Interviewer: The target is the ArnR1-like winged helix-turn-helix domain-containing protein from Enterobacteriaceae.

Target sequence: MATCSINPYHGIADESKRDAIVKILALLNEEEQPESALIKHSGAGSRSEHILGELRMFGLIQPSVRDGYFALTDRGAYALNEMK

Starting antibody Fv, numbered sequentially along each chain: VH: QVQLVQSGAEVKKPGSSVKVSCKASGGTFSNYVISWVRQAPGQGLEWMGGIFSKYGVANYAQKFQGRVTITADESTSTAYMELSSLRSEDTAVYYCARAQESNYNALSFFDVWGQGTLVTVSS VL: AIRMTQSPSSVSASVGDRVTITCRASQGISKYLAWYQQKPGRAPKLLISTASTLQSGVPSRFSGGGSGRGFTLTISSLQLEDFATYYCQQYKYGLSTFGQGTKVEIK

Predicted complex (target, then binder):
């Protein structure tokens, strides 16, 4: 089929996870952030690191040239727009 | 300088499980995705799945979902692949491979490969 | 899952020949494609990443091209050490698939 997994979270039923993903992607849409800030502001508590690992594995966020910082990818920007 | 060293060859009966290890020598692997790729005799390469051990995130090819478990031990820089309910069709060389970090995806192309582990499943 | 189809399945060629191998994706993968060389009994060796980026130590007679769904690996002047099996790999969206391989044989 022509279905592309552009947003791997399309139709996600877990509202708290959806909210955390949106918060992380929205922060990165404003500017690059260190990992600690993404964890702190995700609202996901103990789930934050696992969610970050998924975002990295699926290519929604990536390391920036600034050491220890992350940036939003084009895929991540698309996902944010779809999920807001 | 990083090398991936895998456990030795195994002979298994149908219905059993196998667990293959992959140790990173000369470095850690926590910030990389370690993937498993198999190759049946005379056949092509088949990606099975991978693990991002820093975050405890694994992803699997649909074909293997439910039968494969990929884990890692950061303290020993070792990844593991366990394949259950073995069949004769699972006879293959199993490789681990490290995706060199790209700017976009943690899972990318594989520039470091283990030596391969032959798993033979025979009745 | 994204299927990768290579052609031809095999090619017989002589030293000095130009060999072109193609790889087609079942859906768009942009430029997230790599090429590997594998000799019998050996692990695969990365030749090209990101459709066209030649890896360090790989001879310049190897080149890659394409984007989207169609990709090529070209060996401009085949050498004796190039007789091997070649695989493409897509790595878009946190999943990976290989083509079925192309065996390059001595004529």
């Amino acid at each position: 089929m022509a279905t592309c997994s552009i947003n791997p979270y399309h139709g996600i039923a877990d509202e708290s996870k959806r909210d955390a993903i949106v918060k992380i992607l929205a922060l990165l849409n404003e500017e690059e952030q260190p990992e600690s800030a993404l964890i702190k502001h995700s609202g996901a508590g103990s789930r934050s690191e696992h969610i970050l690992g998924e975002l990295r594995m699926f290519g929604l966020i990536q390391p920036s040239v600034r050491d220890g910082y992350f940036a939003l990818t084009d895929r991540g920007a698309y996902a944010l727009n779809e999920m807001k | 300088q990083v090398q991936l060293v895998q456990s030795g060859a195994e002979v298994k009966k149908p219905g059993s499980s196998v667990k293959v290890s992959c140790k990173a020598s000369g470095g850690t692997f926590s910030n990389y995705v370690i993937s498993w790729v198999r190759q049946a005799p005379g056949q092509g390469l088949e990606w099975m799945g991978g693990i991002f051990s820093k975050y405890g995130v694994a992803n699997y090819a649909q074909k293997f979902q439910g039968r494969v478990t990929i884990t890692a031990d950061e303290s020993t820089s070792t990844a593991y692949m366990e394949l259950s309910s073995l069949r004769s069709e699972d006879t293959a060389v199993y490789y681990c491979a490290r995706a060199q970090e790209s700017n976009y995806n943690a899972l990318s192309f594989f520039d470091v490969w283990g030596q391969g582990t032959l798993v033979t499943v025979s009745s | 899952a994204i299927r990768m189809t290579q052609s031809p399945s095999s090619v017989s060629a002589s030293v000095g020949d130009r060999v072109t191998i193609t790889c087609r994706a079942s859906q768009g993968i942009s430029k997230y494609l790599a090429w590997y060389q594998q000799k019998p009994g050996r692990a695969p060796k990365l030749l090209i990443s990101t459709a066209s980026t030649l890896q360090s130590g790989v001879p310049s007679r190897f080149s890659g091209g394409g984007s989207g769904r169609g990709f090529t690996l070209t060996i401009s002047s085949l050498q004796l050490e190039d007789f091997a099996t070649y695989y493409c790999q897509q790595y878009k969206y946190g999943l990976s698939t290989f083509g079925q391989g192309t065996k390059v044989e001595i004529k």

Designer: All structures and binding outcomes here are computed, not measured, with designs judged by a model's interface score.

Interviewer: The first variant pairs H:Y55R with L:Y93S, where H: and L: mark the antibody's heavy and light chains. What do these tyrosines touch?

Designer: Target residues go unprefixed. H:Y55, in CDR-H2, hydrogen bonds to E35 and R56 and packs against E49, G53 and R56. L:Y93, in CDR-L3, rests on S5, I6 and R75. The variant is predicted to bind far more weakly, with no reliable pose. Arginine might repel R56, but the edits' effects can't be separated.

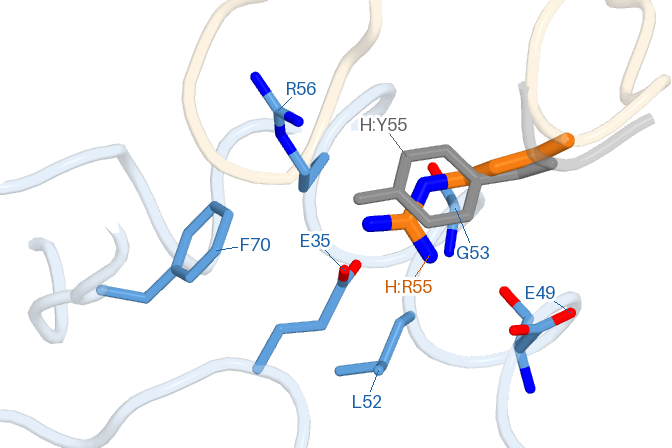
H:Y55R overlaid near target E35, E49 and R56, with the old side chain gray, the new one orange and target residues blue. Dashes in these pictures mark polar contacts in a single prediction; the text counts only contacts that most of the models share.

Interviewer: What about H:K54Y?

Designer: This CDR-H2 lysine forms a salt bridge with E35, while lying near the similarly charged R56. Tyrosine is far inferior by the score. The model can't place the antibody confidently, perhaps because E35 loses its charge partner.

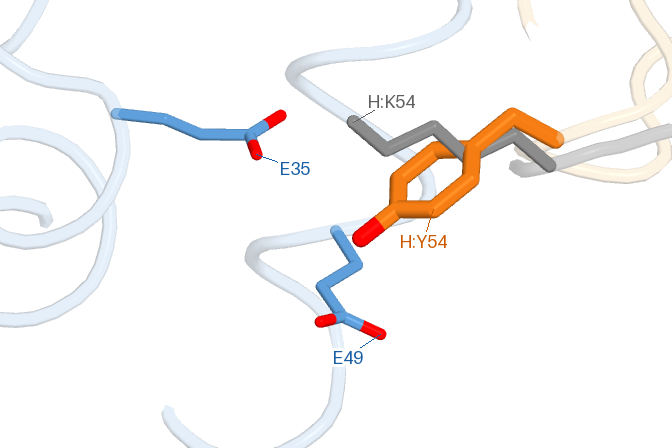
H:K54Y overlaid beside target E35 and E49.

Interviewer: And H:G50A with H:F52N, in the same loop?

Designer: H:G50 grazes M57, and H:F52 lies against R56. Predicted binding weakens, and the pose is uncertain. Asparagine may be a poor substitute for a ring against arginine, or alanine may crowd the site.

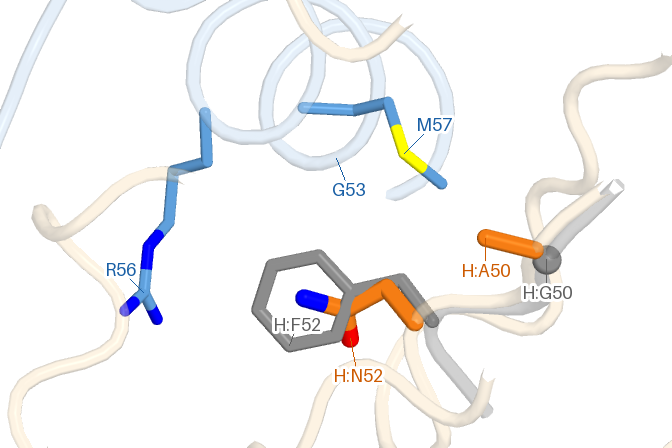
H:F52N and H:G50A overlaid near target G53, R56 and M57.

Interviewer: How do H:N103D and L:Y93M fare together?

Designer: H:N103, in CDR-H3, brushes Q62 and P63, while L:Y93 covers S5, I6 and R75. The pair is far inferior by the score. Without a dependable pose, I can't tell whether the added charge or the lost ring matters.

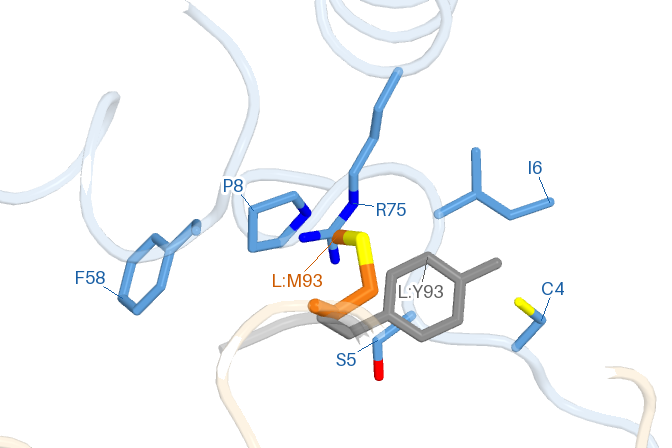
L:Y93M overlaid near target S5, I6 and R75.

Interviewer: Suppose the only edit is L:Y93E.

Designer: That replaces the same ring on S5, I6 and R75, and the score is essentially unchanged, so the starting design remains the current lead. The new residue makes a backbone hydrogen bond with R75, and the pose shifts. H:F52 and H:N59 gain packing on M57, and H:V57 on F58, while H:K54 moves away from R56 and both it and H:Y55 lose their bonds to E35. Gains and losses may cancel.

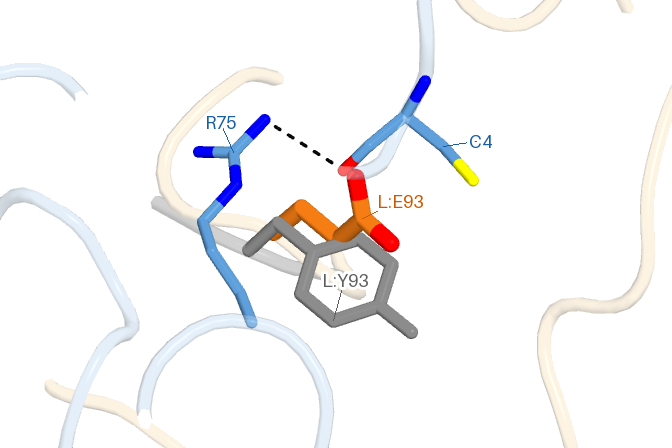
L:Y93E near target C4 and R75, with the earlier binder overlaid on the new pose.

Interviewer: What does H:Y104D do?

Designer: H:Y104, in CDR-H3, has a backbone hydrogen bond with Q62, on a target strand. Aspartate is predicted to bind much more weakly, and no convincing pose emerges. Its negative charge may be unwelcome near target D74.

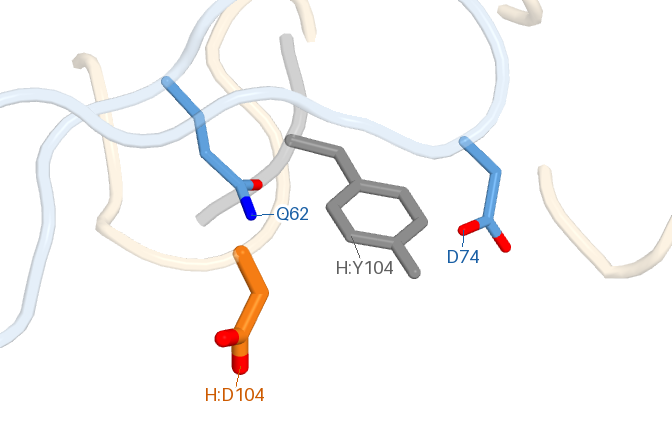
H:Y104D overlaid near target Q62 and D74.

Interviewer: Take H:V57L with H:N105R.

Designer: H:V57, in CDR-H2, sits on a target helix at H50, G53, E54 and M57. H:N105, in CDR-H3, just reaches F58 and G59. By the score this variant is greatly inferior. Its placement is uncertain, and either larger side chain could fit badly.

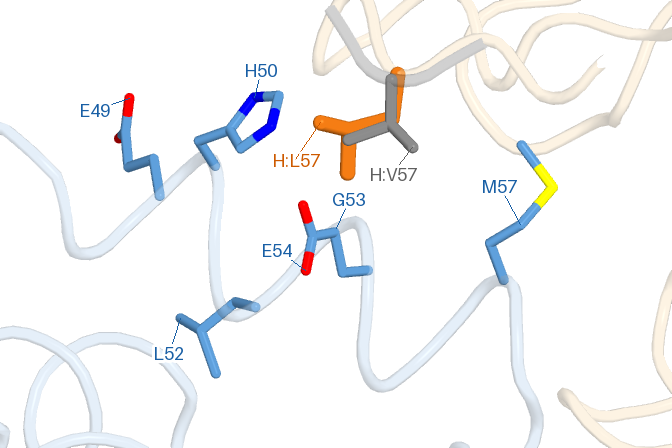
H:V57L overlaid near target H50, G53, E54 and M57.

Interviewer: And H:N105S by itself?

Designer: The asparagine has only that faint contact with F58 and G59, yet serine is predicted to bind far more weakly, with no trustworthy pose. The contacts don't explain it. Asparagine may support the loop's shape, which would also fit the arginine result.

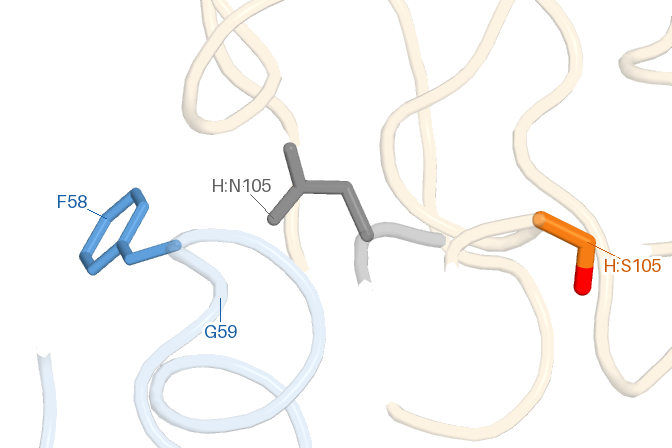
H:N105S overlaid beside target F58 and G59.

Interviewer: What happens with H:V57F and L:Y93P?

Designer: The valine meets target H50, G53, E54 and M57, and the tyrosine meets S5, I6 and R75. This variant is predicted to bind far more tightly and becomes the current lead. H:F57 lies over G53, E54 and M57, L:P93 packs against F58, and H:Y55 adds contact with L52. A flat ring may suit the helix surface at G53, which has no side chain, and proline may stiffen CDR-L3. Neither edit can take the credit alone.

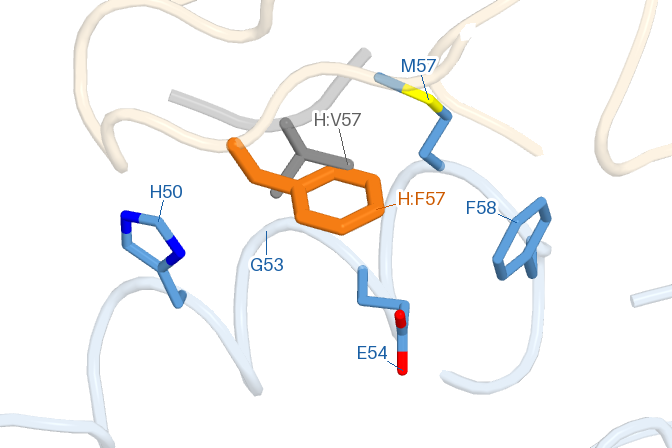
H:V57F beside target H50, G53, E54, M57 and F58.

Interviewer: On that background, what about H:Y104G?

Designer: In the current lead, H:Y104 only skims G59 and Q62. Glycine is superior by the score and is carried forward. It restores the backbone hydrogen bond with Q62, probably because a flexible residue without a side chain can approach the strand easily. Aspartate, on the earlier background, brought charge without that freedom.

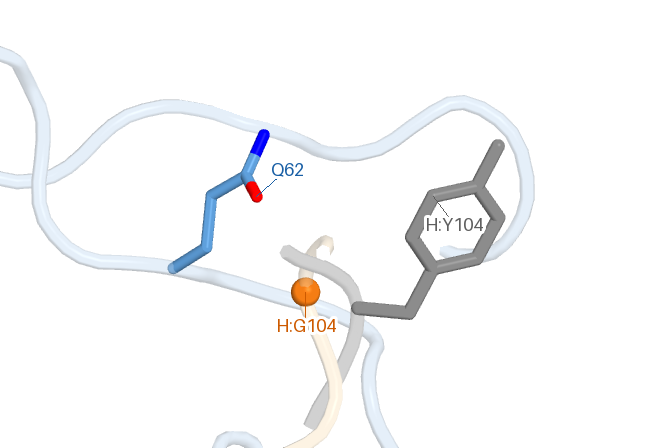
H:Y104G beside target Q62.

Interviewer: How about L:G28Q with L:K92M?

Designer: L:G28, in CDR-L1, has no consistent target contact, and L:K92, in CDR-L3, lightly touches T3, S5 and R75. Together the edits give tighter predicted binding, and both join the current lead. L:Q28 brushes A2 and T3, while L:M92 packs against T3. Removing a positive charge near R75 may help, though neither edit is isolated.

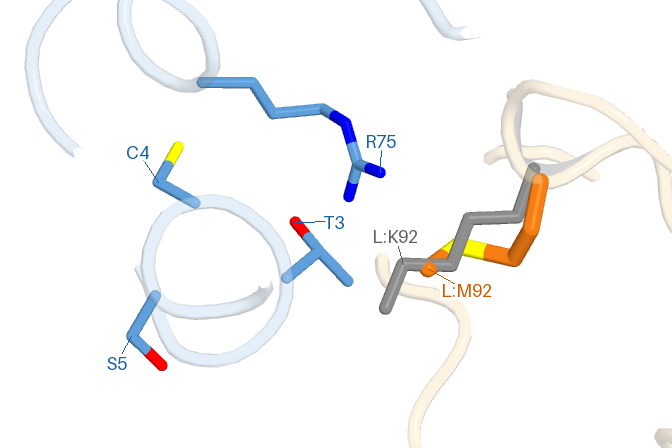
L:K92M near target T3, C4, S5 and R75.

Interviewer: What does the same substitution do at H:K54M?

Designer: This lysine still pairs with E35, close to R56. The variant is far inferior by the score. Methionine loses the salt bridge and only grazes E49. As with tyrosine, losing the charge seems to cost more than any relief from R56 repulsion. L:Y93E tolerated losing that bridge, but gained packing elsewhere.

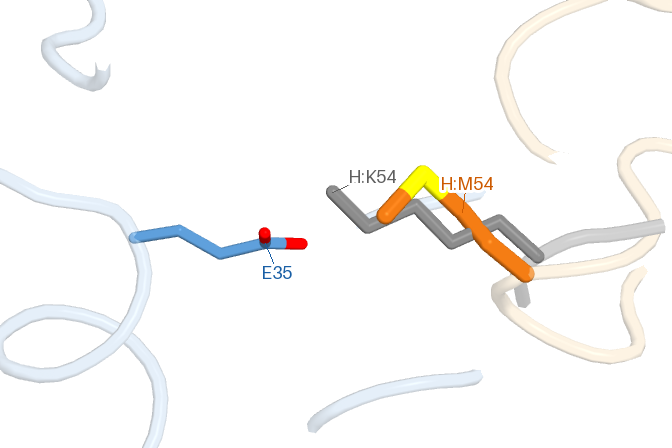
H:K54M beside target E35.

Interviewer: Consider H:Y55D with H:F57N.

Designer: H:Y55 hydrogen bonds to E35 and R56 and packs against both, plus E49, L52 and G53. H:F57 now spans target H50, G53, E54, M57 and F58. Predicted binding is much weaker, and the pose is unresolved. Two small polar residues probably can't cover what the rings do, and aspartate would face the acidic E35 and E49.

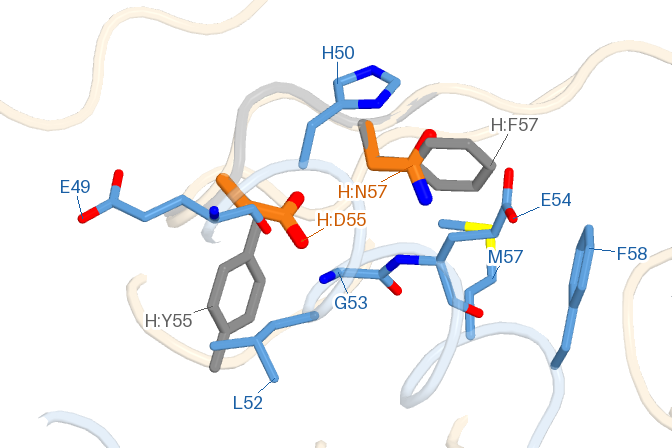
H:Y55D and H:F57N overlaid along the target helix from E49 to F58.

Interviewer: What comes of L:G94H?

Designer: This CDR-L3 glycine shares a main-chain hydrogen bond with the backbone of M57. Histidine scores about the same, so glycine stays. The new ring packs against F58, apparently an even trade for the hydrogen bond.

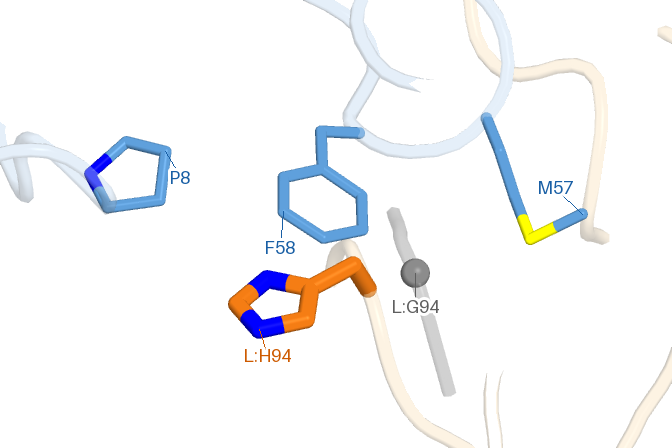
L:G94H near target P8, M57 and F58.

Interviewer: And H:G56P?

Designer: H:G56, between the CDR-H2 rings, makes slight contact with target H50. Proline is predicted to bind more weakly. It gains a backbone hydrogen bond with that histidine, but H:Y55 loses both its hydrogen bond and its packing with E35. The rigid residue may pull its neighbor out of position.

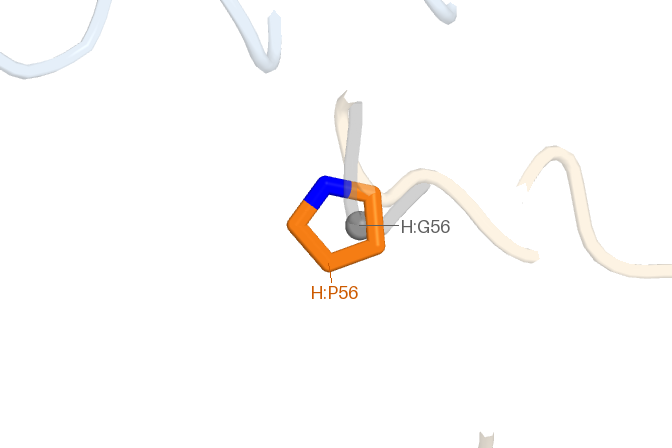
H:G56P, with no target residue close enough to be drawn.

Interviewer: Which design is best overall?

Designer: The one carrying H:V57F, H:Y104G, L:G28Q, L:K92M and L:Y93P. It is predicted to bind far more tightly than the start, with a confidently modelled interface.

Final sequence: VH: QVQLVQSGAEVKKPGSSVKVSCKASGGTFSNYVISWVRQAPGQGLEWMGGIFSKYGFANYAQKFQGRVTITADESTSTAYMELSSLRSEDTAVYYCARAQESNGNALSFFDVWGQGTLVTVSS VL: AIRMTQSPSSVSASVGDRVTITCRASQQISKYLAWYQQKPGRAPKLLISTASTLQSGVPSRFSGGGSGRGFTLTISSLQLEDFATYYCQQYMPGLSTFGQGTKVEIK

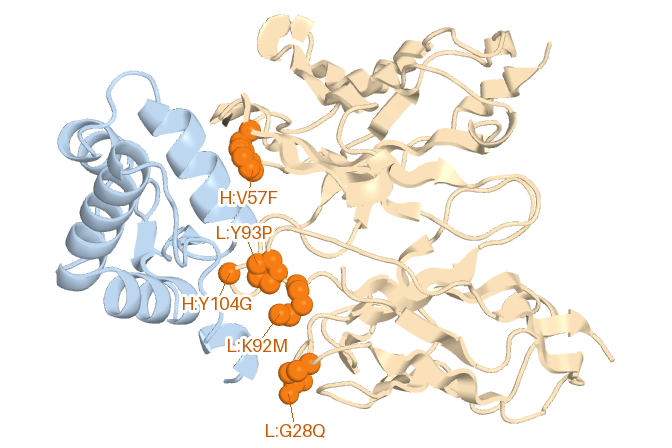
The final complex, with the target pale blue, the binder pale orange and side chains that differ from the start as orange spheres.

Interviewer: So what does this target want from a binder?

Designer: The predictions favor aromatic coverage of the helix from E49 to F58, through H:F52, H:Y55 and H:F57, with H:V33 against M57. They favor a positive H:K54 for E35, and polar partners for R56 in H:N31, H:Y55 and the negative H:E101. Glycine at H:104 suits the backbone bond to Q62. In the light chain, the best design uses nonpolar L:M92 on T3 and L:P93 on F58 and R75, though each arrives with another edit, and L:G94 bonds to the M57 backbone.

The predictions disfavor neutralizing H:K54, placing aspartate at H:104 or proline at H:56, and replacing H:N105 despite its faint contacts. Variants that swap the CDR-H2 rings for charged or small polar residues also fare poorly, though that evidence comes only from paired edits.